Student: The target is a phosphoesterase, or possibly one domain of it: MWLILSDTHDNMEVLKKVEELVSEKNIEKIFHCGDFVAPFTLGRLIKEGVDFYGVFGNNDGEVLLLDKRSGGRIKKPPISLEVDGLRIAMMHEPVLLDAIVRSQEFDLVLYGHTHKVDVRKEGKTLVVNPGEACGYLSGRSTVYLFDPRTREGELLEL

The starting binder is a nanobody: QVQLVESGGGLVQAGGSLRLSCAASGLTFSDYSLGWFRQAPGKEREFVAAIYWYGSTDYADSVKGRFTISRDNSKNTQYLQMNSLKPEDTAVYYCAAVQAGFRIRRMRNGYWGQGTQVTVSS

With residues numbered sequentially along each chain, where do they meet?

Tutor: Mainly along target residues R149 to E154, and at V119, K121, K124, L126 and Y144. In the nanobody's CDR1 loop, D31 forms a salt bridge with target K121. In CDR2, W53 lies against target K121, K124, L126 and R151, while CDR3 follows the target's strand around G153. All structures and outcomes here are computed, and none is confirmed by experiment.

Student: What does G101N+R103K do?

Tutor: Both CDR3 residues hydrogen-bond backbone to backbone with target G153. G101 also bonds to target Y144, and R103 forms a salt bridge with target E154. The design ranks far worse than the start, which remains the running best. No reliable binding pose emerges. A side chain at 101 may crowd the closely paired backbones, though the lysine could also contribute.

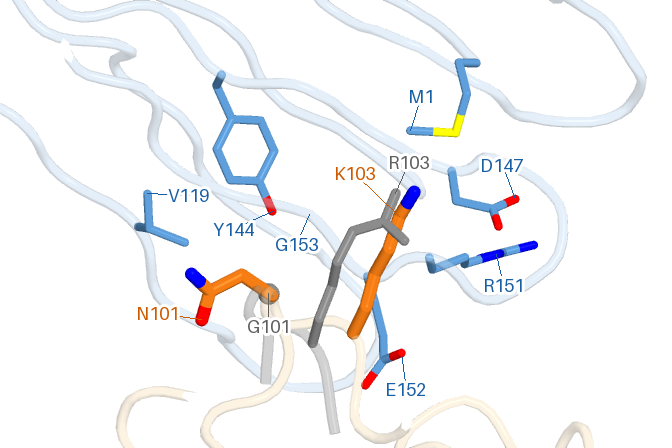
G101N+R103K laid onto the earlier pose near target Y144, E152 and G153, with old side chains gray, new ones orange and target residues blue. In every panel, a dashed line is a polar contact in that particular model; the text counts only contacts that most of the models share.

Student: What about R106L+R108K?

Tutor: In CDR3, R106 forms a salt bridge with target E154 but sits near the like charge of target K25. R108 only grazes target L155. The pair is predicted to be helpful and becomes the running best. L106 still rests against E154, and K108 still grazes L155. Removing the repulsion from K25 may outweigh losing the salt bridge, although neither edit is tested alone.

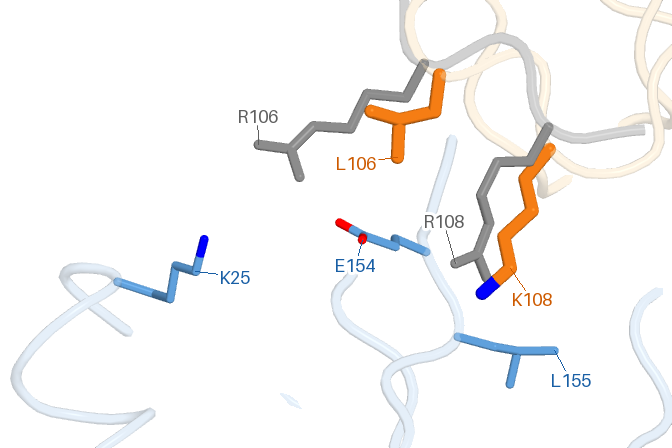
R106L+R108K with target K25, E154 and L155.

Student: How does D58Y+L106Y fare?

Tutor: D58 in CDR2 makes a salt bridge with target R149, and L106 touches target E154. This design ranks far worse and is dropped. The prediction finds no convincing pose. Tyrosine cannot supply the negative charge at 58, and its ring may be too bulky at 106.

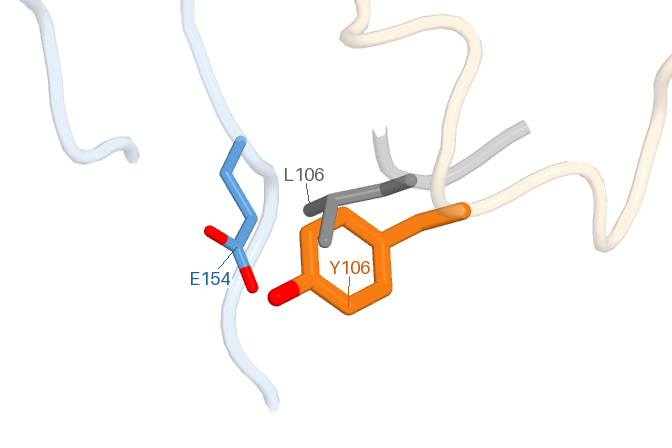
L106Y beside target E154.

Student: And Y54I+S56Y, both in CDR2?

Tutor: Y54 lies against target R151 and hydrogen-bonds to it, while S56 just brushes target R149 and T150. The edits are predicted to be harmful, so the running best stands. I54 contacts T150 and R151, and Y56 leans on R149, but the hydrogen bond is gone. Added surface contact may be a poor exchange for it on this polar patch.

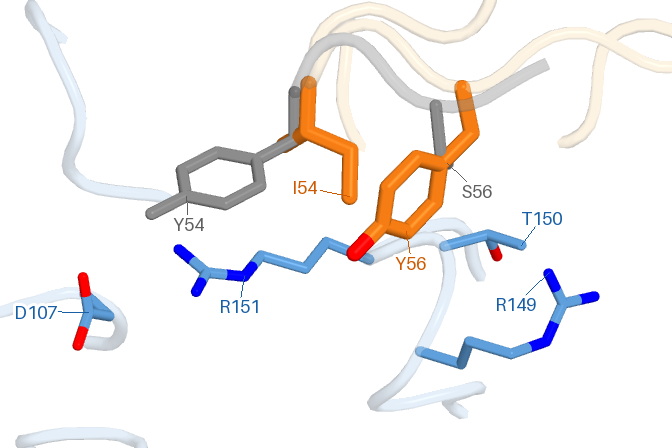
Y54I+S56Y with target R149, T150 and R151.

Student: What happens with I104T+L106F?

Tutor: In CDR3, the backbone of I104 hydrogen-bonds to target E152, and L106 rests against target E154. The result ranks far worse and is set aside, with no dependable pose. Threonine keeps the same backbone groups, so perhaps isoleucine's greasy side chain supports the loop, or a ring again fits poorly at 106.

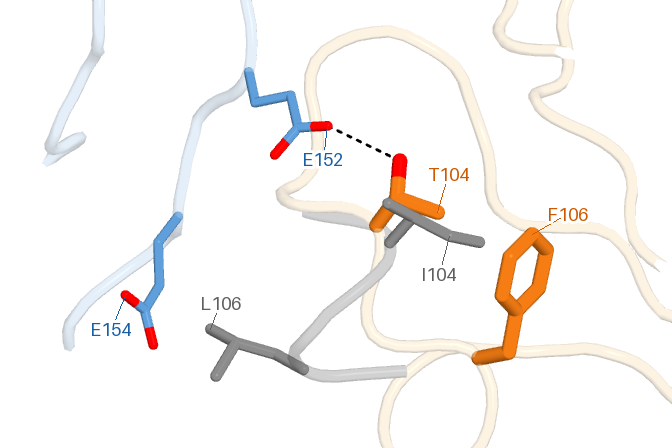
I104T+L106F with target E152 and E154.

Student: What is the effect of S33V+F102V?

Tutor: S33 in CDR1 hydrogen-bonds to target E152, and F102 in CDR3 covers target V119. The pair is predicted to be very harmful and is not kept. The nanobody has no clear placement. Valine lacks the hydroxyl that suits E152 and has less reach toward V119 than phenylalanine, so either loss could matter.

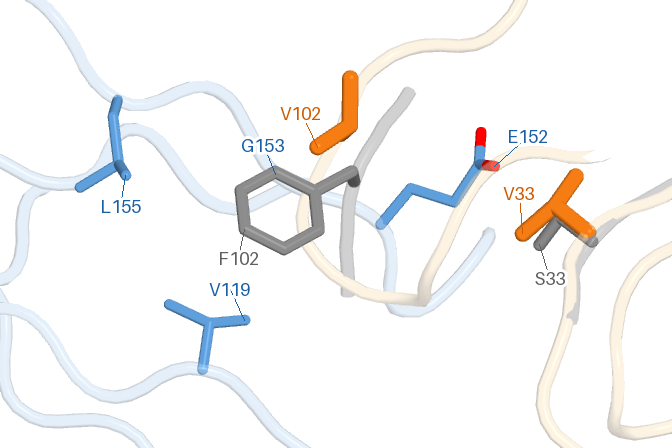
S33V+F102V laid onto the earlier pose near target V119, E152 and L155.

Student: How about S56D+V98K?

Tutor: S56 has only glancing contact with target R149 and T150, as does V98, at the base of CDR3, with target E152. This ranks worse, leaving the running best unchanged. Neither new residue touches the target consistently. Although each has an opposite charge nearby, no salt bridge forms, so the charges may carry a cost without a return.

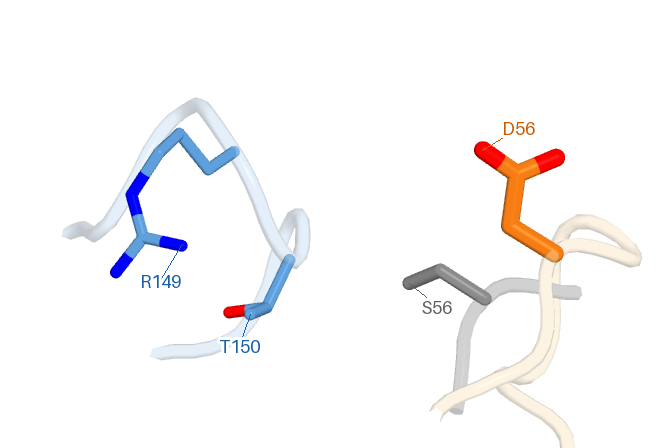
S56D near target R149 and T150.

Student: Where does D58K+F102P land?

Tutor: D58 pairs with target R149, and F102 sits against target V119. The design ranks far worse and is discarded. No trustworthy pose is found. Lysine would put a positive charge beside the arginine, while proline removes the aromatic ring and may distort the backbone next to target G153.

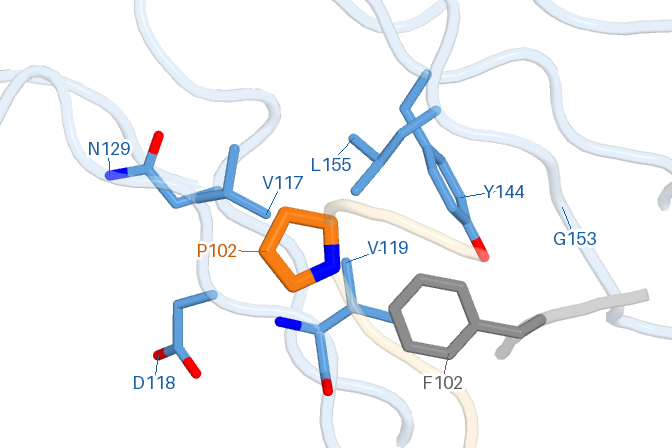
F102P laid onto the earlier pose near target V119, G153 and L155.

Student: What do the predictions say about S33R+Y54L?

Tutor: S33 hydrogen-bonds to target E152, and Y54 to target R151. The combination is predicted to be very harmful, so the running best stays. Its pose is uncertain. Arginine complements E152 in charge but may be too long for the space serine occupies, and leucine's side chain cannot hydrogen-bond.

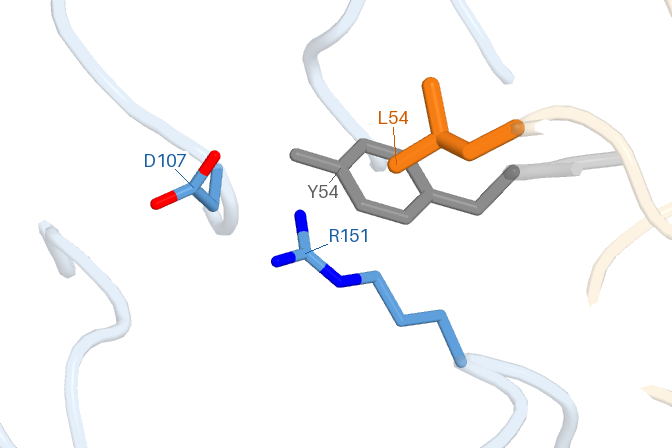
Y54L laid onto the earlier pose near target D107 and R151.

Student: And S30P+Y52F?

Tutor: S30 in CDR1 hydrogen-bonds through its backbone to target K121, and Y52 in CDR2 lies against target T150 and E152. The design ranks far worse and is not carried forward. P30 and F52 keep those same contacts, so the contacts do not explain the drop. Proline's rigidity or the missing tyrosine hydroxyl might be involved.

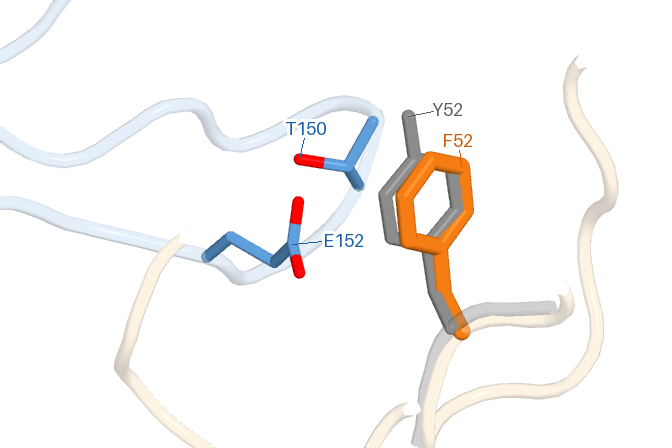
Y52F with target T150 and E152.

Student: What comes of S30A+G101D?

Tutor: Both residues work through their backbones, S30 with target K121, and G101 with target Y144 and G153. These edits are predicted to be very harmful and are dropped. No credible pose results. As with asparagine, there may be no room at 101, and aspartate also brings a negative charge near target E152. The alanine's share is unknown.

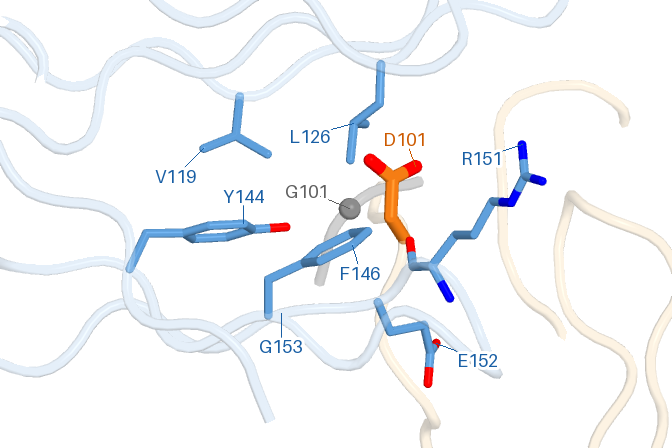
G101D laid onto the earlier pose near target Y144, E152 and G153.

Student: How does Y54Q+F102W compare?

Tutor: Y54 touches and hydrogen-bonds to target R151, and F102 contacts target V119. The design ranks better and becomes the running best. Q54 hydrogen-bonds to the backbone of target R149 and T150 and nestles against T150 and R151. W102 spans target V119 and L155. The binder's R103 also regains its salt bridge with target E154, which was missing in the previous running best. Glutamine plausibly supplies polar bonds that isoleucine and leucine cannot, while tryptophan covers more hydrophobic surface, but the credit cannot be divided.

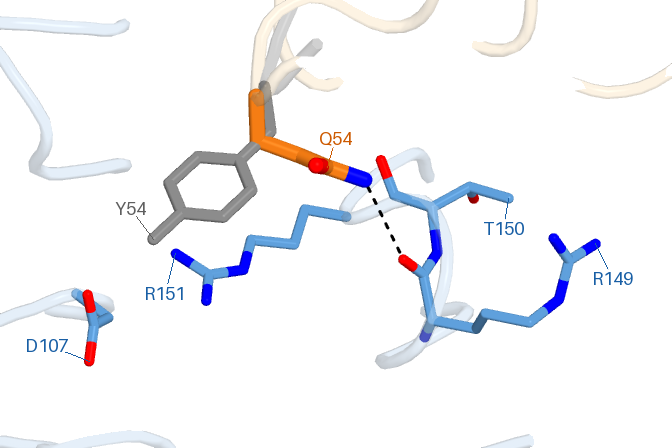
Y54Q with target R149, T150 and R151.

Student: What does S30G+Y52D do?

Tutor: The backbone of S30 bonds to target K121, and the ring of Y52 meets target T150 and E152. This ranks far worse than the running best and is left behind. The pose is unreliable. Aspartate replaces a broad ring with a negative charge near E152, and glycine may loosen CDR1.

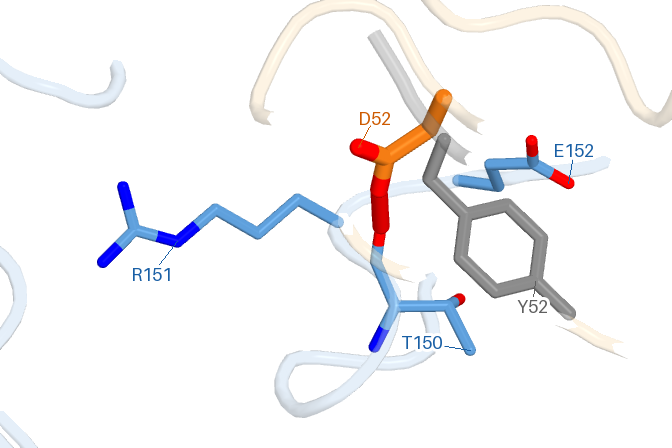
Y52D near target T150, R151 and E152.

Student: What about S30W+S33Y?

Tutor: These CDR1 serines hydrogen-bond to the target, S30 to K121 and S33 to E152. The pair is predicted to be very harmful and is not adopted. No well-defined pose appears, perhaps because the large rings crowd the interface. Tyrosine has a hydroxyl, but holds it much farther from the backbone than serine does.

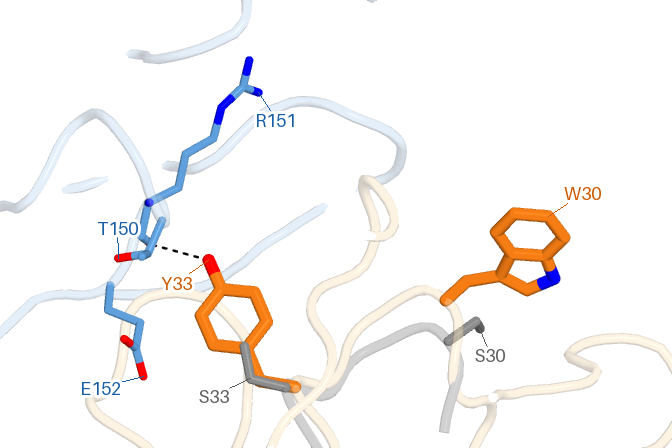
S30W+S33Y with target T150, R151 and E152.

Student: And S56W+G101T?

Tutor: S56 skims target R149 and T150, while G101 bonds to target Y144 and G153. The design ranks far worse, and the running best holds. Again there is no dependable pose. Threonine, asparagine and aspartate at 101 all accompany this result, which suggests a need for glycine, although each comes with another edit.

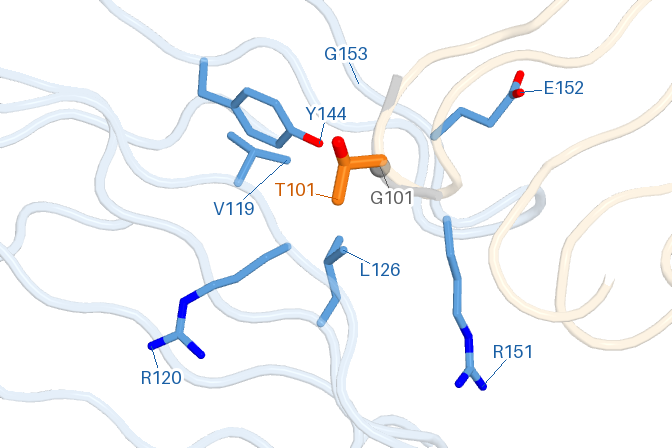
G101T laid onto the earlier pose near target V119, Y144 and G153.

Student: How does Q99P+R103S fare?

Tutor: In CDR3, Q99 has no lasting contact with the target. R103 lies against target G153, bonds to its backbone and forms a salt bridge with target E154. The edits are predicted to be helpful, giving a new running best. P99 also stays clear of the target, and S103 keeps only the backbone bond. The contacts alone do not explain the gain, though proline may steady the loop in a suitable shape. The salt bridge appears dispensable, which points to G101N as the likelier problem in G101N+R103K.

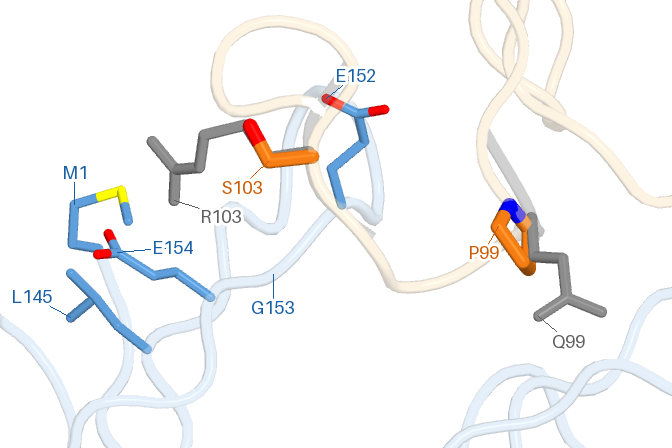
Q99P+R103S with target E152, G153 and E154.

Student: Which design is best overall?

Tutor: The one carrying Y54Q+Q99P+F102W+R103S+R106L+R108K. It ranks far better than the start, and its interface is predicted with confidence.

Its sequence is: QVQLVESGGGLVQAGGSLRLSCAASGLTFSDYSLGWFRQAPGKEREFVAAIYWQGSTDYADSVKGRFTISRDNSKNTQYLQMNSLKPEDTAVYYCAAVPAGWSIRLMKNGYWGQGTQVTVSS

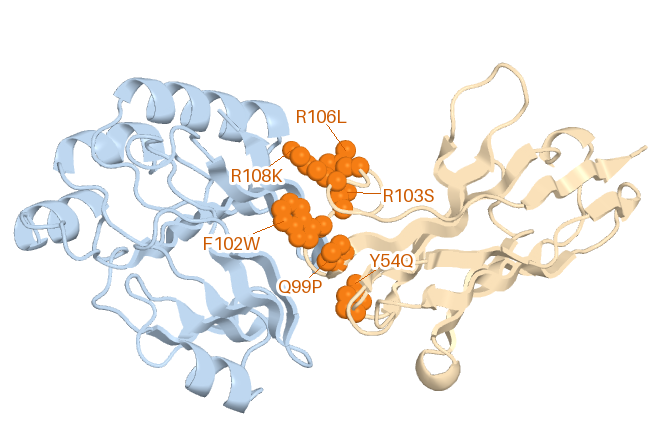
The final complex, with the target pale blue, the binder pale orange and the side chains that differ from the start as orange spheres.

Student: So what does this target want from a binder?

Tutor: The predictions favor a CDR3 that pairs its backbone with target G153, with glycine at binder position 101 and a large aromatic at 102 covering target V119 and L155. Serine suffices at 103, and I104 and L106 sit against target E152 and E154.

In CDR2, they favor Y52 against target T150 and E152, a hydrogen-bonding side chain such as glutamine at 54, and D58 opposite target R149. In CDR1, they favor small serines at 30 and 33, bonding to target K121 and E152. The binder's D31 and W53 also hold K121, but are never varied.

The edits come in pairs, so each preference is an inference. On that basis, the predictions argue against any side chain at 101, small residues at 102, purely hydrophobic ones at 54, bulk at 30, 33 or 56, and losing the negative charge at 58. At 106, they disfavor aromatic rings and a positive charge near target K25.